Scientist: The target is the molybdopterin synthase catalytic subunit from Hyphomicrobiales.

Target sequence: MTIIPTIRVQREDFDLQTEVDRLSKGKPGIGAVVTFSGLCRDEGGTLSALELEHYPGMAEAEMTRIGELAIERFGLNGLTAIHRFGKIAAGENIVLVVAAAPHRQAAFDGANFVMDFLKTSAPFWKKEHGKDGHSGEWVPAKDTDDKARDRWK

Starting minibinder: SNMEKVAEELLELMEKGEEKKFQKIISSLSNEELFELKDAIKKEIEENPALADLIELLEKQAKEFKEKSVEEKRALIKIFIMLMAQRIREARNQ

Predicted complex (target, then binder):
Amino acid sequence: MTIIPTIRVQREDFDLQTEVDRLSKGKPGIGAVVTFSGLCRDEGGTLSALELEHYPGMAEAEMTRIGELAIERFGLNGLTAIHRFGKIAAGENIVLVVAAAPHRQAAFDGANFVMDFLKTSAPFWKKEHGKDGHSGEWVPAKDTDDKARDRWK
Amino acid sequence: SNMEKVAEELLELMEKGEEKKFQKIISSLSNEELFELKDAIKKEIEENPALADLIELLEKQAKEFKEKSVEEKRALIKIFIMLMAQRIREARNQ
Repeated sequence: MTIIPTIRVQREDFDLQTEVDRLSKGKPGIGAVVTFSGLCRDEGGTLSALELEHYPGMAEAEMTRIGELAIERFGLNGLTAIHRFGKIAAGENIVLVVAAAPHRQAAFDGANFVMDFLKTSAPFWKKEHGKDGHSGEWVPAKDTDDKARDRWK
Repeated sequence: SNMEKVAEELLELMEKGEEKKFQKIISSLSNEELFELKDAIKKEIEENPALADLIELLEKQAKEFKEKSVEEKRALIKIFIMLMAQRIREARNQ
């Protein structure tokens, strides 16, 4: 395999345009770039922060596996996936996926494929922190909607 | 062994979404029980073809398992149970 996904699991925020440029700049074979930014949403007005826990190395390994599958399956020119951990305030970035491909459908499919994995199977635990100072339980940081993942069988 | 049954229960709870029960069990385990549970998880991964891609990851993490803190042991086990549940679900959908 000659194309390797760029995978980072980090506490620090990231810059969307910087990551798009890193993946696509100077590569005239790329005809489409699709990005997805996942943000910490304050659903219901009560959320102060989301805390994300992972085990060092494991999230990177799983995201690399999925990124490699996406590149091979959809013929991507490149893929970047960045996932944050730690305490993330409402409104802040959680995750970025950038997929570059020769044509738009492959770029959309690549980004959607990776995000469907992250939403349903990402190896993170999450805890919600309320504005009132109370915290929820640690739960898996995934949606239970396996239909999104199943469409890639 | 007793930890083999605990591993099976944890996997079932993960698959059913019983997060409070899952966390309560994990938090109750002693350092020695966590070490025994890691061995039970290793056996399950080695015996189930759907889990085969986890063998290398487990071997890497298990090299230093004894030296990890109790909290690190809990975190690692929680993630392996989550990954096992995911792989088993993937196999059922194929």

Colleague: Every structure and outcome here is computed, and none rests on a binding measurement.

Scientist: What does the binder edit L76V do?

Colleague: It is predicted to make little difference, so the starting design remains the baseline. With either leucine or the smaller valine at this helix 5 position, the binder has no reliable placement on the target.

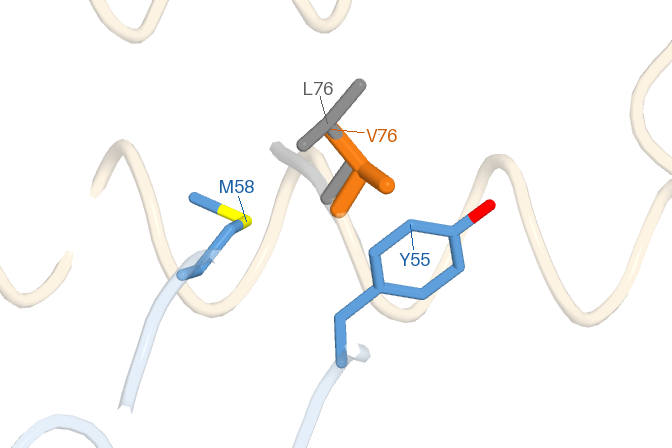
L76V beside target Y55 and M58, with the old side chain gray, the new one orange and target residues blue. Dashes in these pictures mark polar contacts in a single prediction; the discussion ignores those that don't recur across predictions.

Scientist: And R89K, in the same helix?

Colleague: It underperforms in silico, so R89 stays. The edit keeps the positive charge, and neither version docks convincingly, so contacts cannot explain the decline.

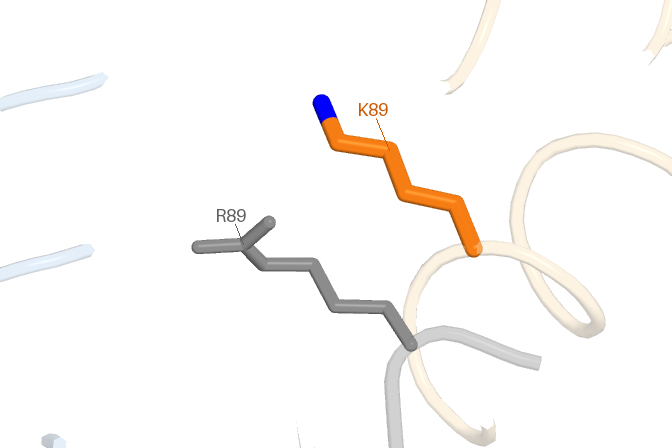
R89K, with the old binder laid onto the new pose and no target residue close enough to draw.

Scientist: What about F22Y in helix 2?

Colleague: The calculation disfavors it, and F22 stays. The ring gains a hydroxyl, but the binding mode is uncertain before and after, leaving the cause unclear.

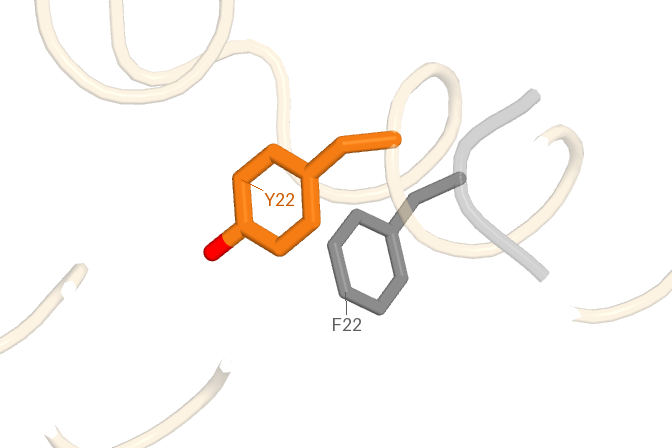
F22Y, with the old binder superposed on the new pose and no target residue within drawing range.

Scientist: How does I79S in helix 5 fare?

Colleague: It is predicted to improve binding greatly and becomes the baseline. The binder now takes a well-defined position, with S79 against target M58. The bulky, branched isoleucine probably keeps the helix from settling there, while serine fits.

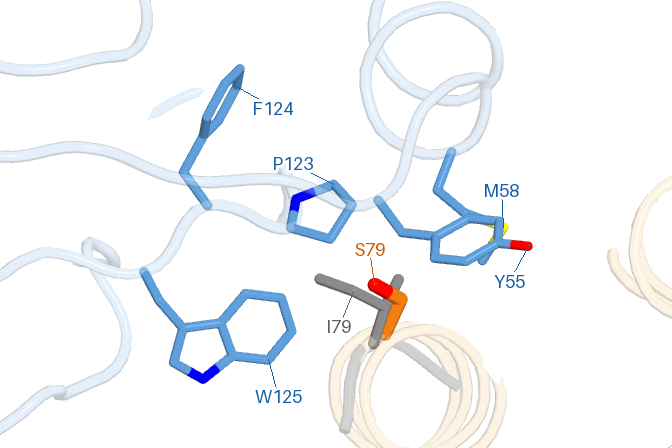
I79S among target Y55, M58, P123, F124 and W125.

Scientist: What happens with Q94W, in the binder's terminal loop?

Colleague: It is predicted to be harmless but no real help, and is not kept. Glutamine only grazes target K153, whereas tryptophan lies against target F117, W152 and K153. More contact does not necessarily make a better design.

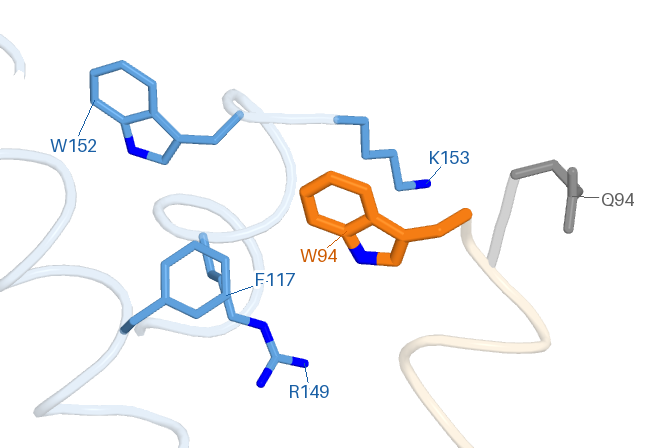
Q94W near target F117, R149, W152 and K153, with the old binder laid onto the new pose.

Scientist: And E19F in helix 2?

Colleague: It performs about like the baseline in silico, so E19 stays. Both side chains rest on target loop residues V139 and P140. Binder M14 and F22 gain contact with target W125, and binder M82 with target F124, while binder R87 leaves target R65, all without net benefit.

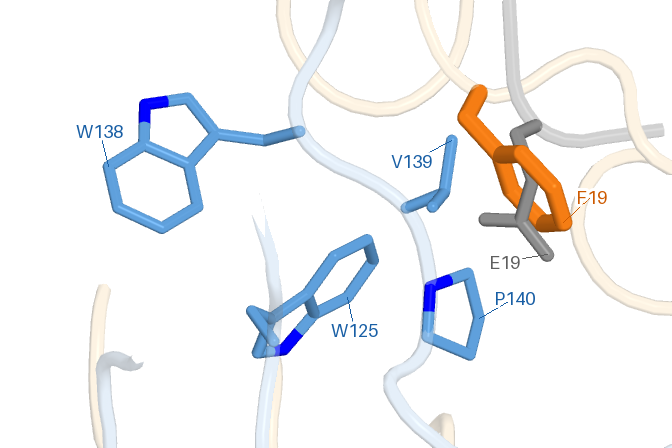
E19F beside target W125, W138, V139 and P140.

Scientist: What does E19L do at that position?

Colleague: It is predicted to be very harmful and is dropped. The binder no longer docks reliably. Since both charged glutamate and hydrophobic phenylalanine are tolerated against target V139 and P140, neither lost charge nor these contacts explain the result.

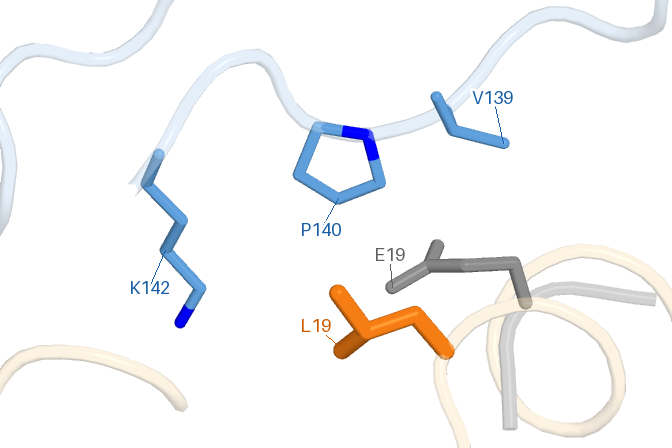
E19L near target V139, P140 and K142, with the variant laid onto the baseline pose.

Scientist: Back in helix 5, how about L76M?

Colleague: The calculation strongly disfavors it, so L76 remains. Leucine nestles against target Y55 and M58, but with methionine the binder's placement becomes uncertain. A longer, more flexible chain may fit this hydrophobic patch poorly. The valine trial says little about that fit, because its baseline already lacks a dependable pose.

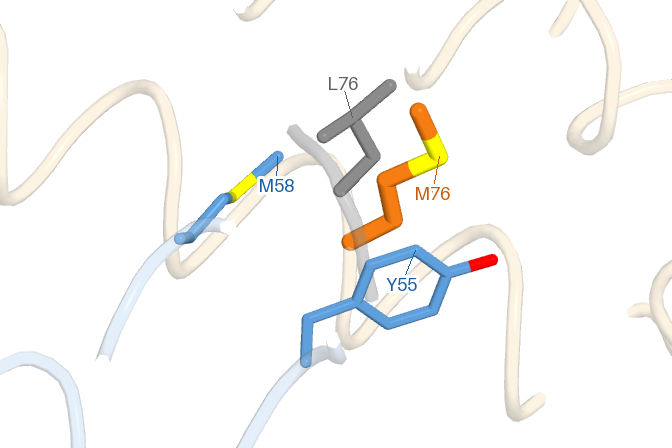
L76M beside target Y55 and M58.

Scientist: And F80W, one turn along?

Colleague: It underperforms badly in silico and is set aside. F80 presses against target M58, whereas the tryptophan variant has no convincing binding mode. The larger ring may not have room.

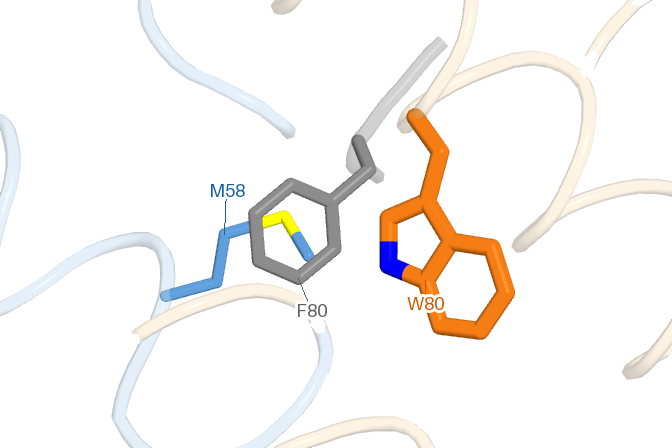
F80W next to target M58.

Scientist: What comes of D53L in helix 4?

Colleague: It is predicted to impair binding severely, so D53 stays. Aspartate just brushes target R65, and with leucine the complex is no longer reliably placed. A negative charge near that arginine may help, though so slight a contact hardly explains so large an effect.

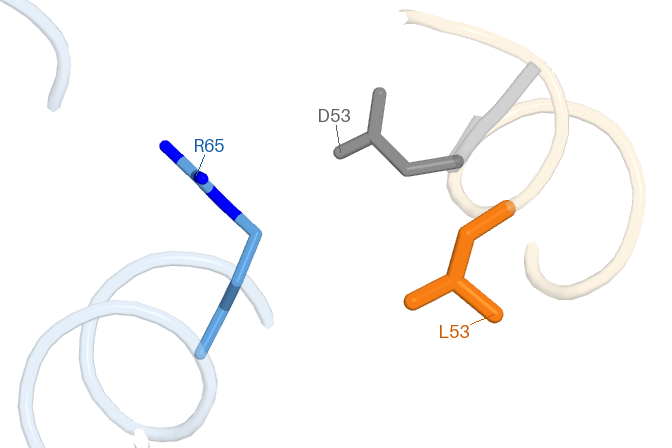
D53L near target R65, with the variant superposed on the baseline pose.

Scientist: How does Q86N in helix 5 compare?

Colleague: It outperforms the baseline in silico and is carried forward. The amide's hydrogen bond moves from the backbone of target T120 to that of S121, a residue both versions lean on. The shorter side chain may suit this spacing better. Elsewhere, binder E90 meets target F117 but nears the like-charged target E62, and binder L57 loses target M58.

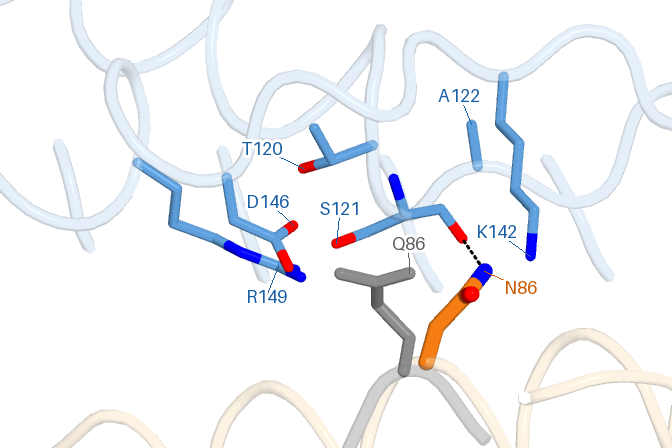
Q86N among target T120, S121, A122, K142, D146 and R149.

Scientist: What about L83A, in the same helix?

Colleague: It is strongly disfavored by the calculation, and L83 is retained. Leucine sits against target E62, while alanine only skims target M58 and E62. Among other shifts, binder M82 loses target P140, and binder L57 and R89 reach target M58 and R149, respectively. Those gains apparently cannot replace the space leucine fills.

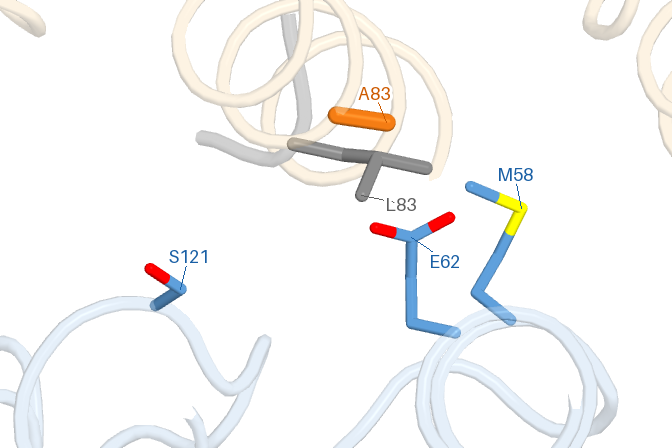
L83A beside target M58, E62 and S121.

Scientist: And A75K, earlier in helix 5?

Colleague: It is predicted to be helpful and joins the baseline. Alanine rests against target Y55, whereas lysine makes only light contact with target E53 and Y55. Attraction to the negative E53 is a plausible reason, although no salt bridge appears.

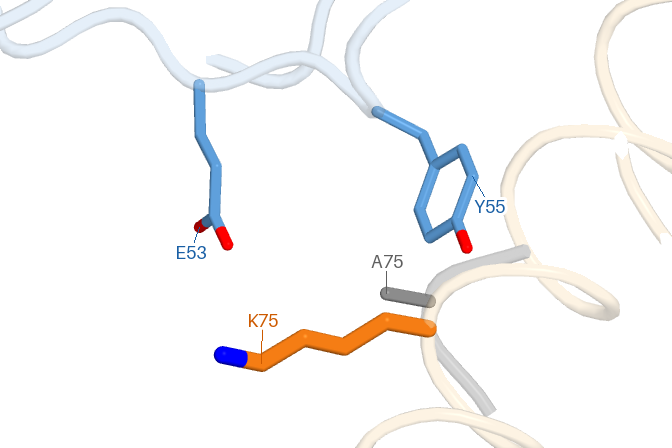
A75K near target E53 and Y55.

Scientist: What does S79A do?

Colleague: It is predicted to impair binding, so serine stays. In the baseline, S79 contacts target M58 and hydrogen-bonds to target W125. Alanine touches both but cannot form that bond. Binder K75 gains a salt bridge to target E53, yet binder M14, Q61 and M82 lose target W125, G57 and F124, respectively. Taken with isoleucine, this suggests that both small size and a hydroxyl matter here.

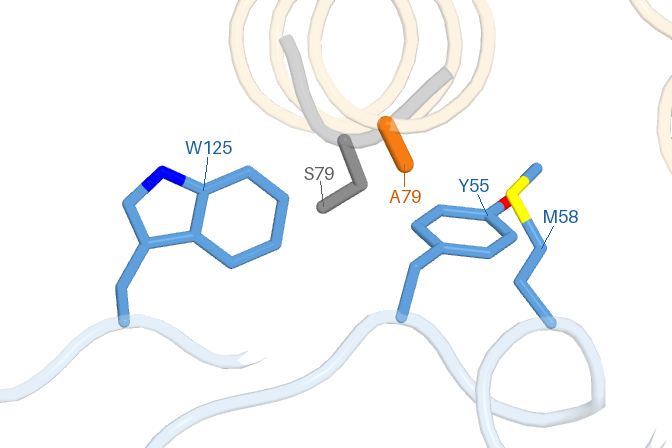
S79A beside target Y55, M58 and W125.

Scientist: And F80M next door?

Colleague: It underperforms by a wide margin in silico and is not adopted. Phenylalanine's close contact with target M58 becomes a glancing one, and binder M14, E19 and Q61 lose target W125, P140 and Y55, respectively. With tryptophan also disfavored, the site seems to need phenylalanine's shape as well as its hydrophobicity.

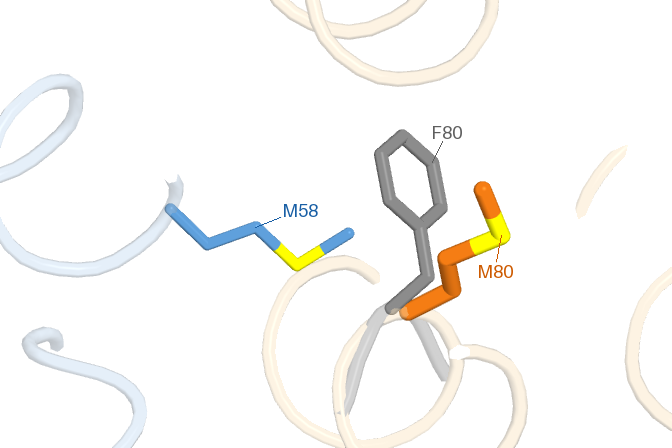
F80M next to target M58.

Scientist: Which design comes out best overall?

Colleague: The one carrying A75K/I79S/Q86N. It far outperforms the start in silico and has a confidently predicted interface.

Its sequence: SNMEKVAEELLELMEKGEEKKFQKIISSLSNEELFELKDAIKKEIEENPALADLIELLEKQAKEFKEKSVEEKRKLIKSFIMLMANRIREARNQ

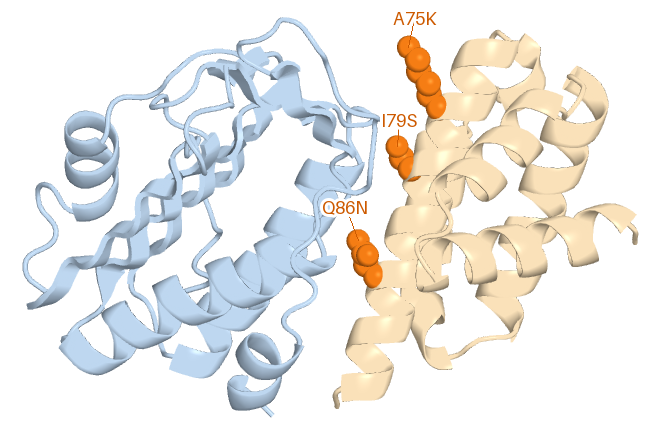
The whole final complex, with the target pale blue, the binder pale orange and side chains that differ from the start as orange spheres.

Scientist: So what does this target want from a binder?

Colleague: The predictions favor an interface carried by binder helix 5. Around target Y55, M58 and E62, they prefer well-fitted hydrophobic side chains: binder L76, F80 and L83. Among these, binder position 79 does best with a small serine that hydrogen-bonds to target W125. Binder M82 covers target P123, F124, W125 and P140, though no trial tests it.

On either side, polar residues are favored: binder K75 near target E53, and binder N86 bonding to the backbone of target S121. Binder R87, R89 and E90 add modelled salt bridges to target E62, D146 and R65, respectively.

In the binder, the calculations argue against bulk or loss of the hydroxyl at 79, methionine at 76 or 80, tryptophan at 80, alanine at 83, and leucine in place of E19 or D53. Adding aromatic side chains at 19 or 94 brings no predicted gain.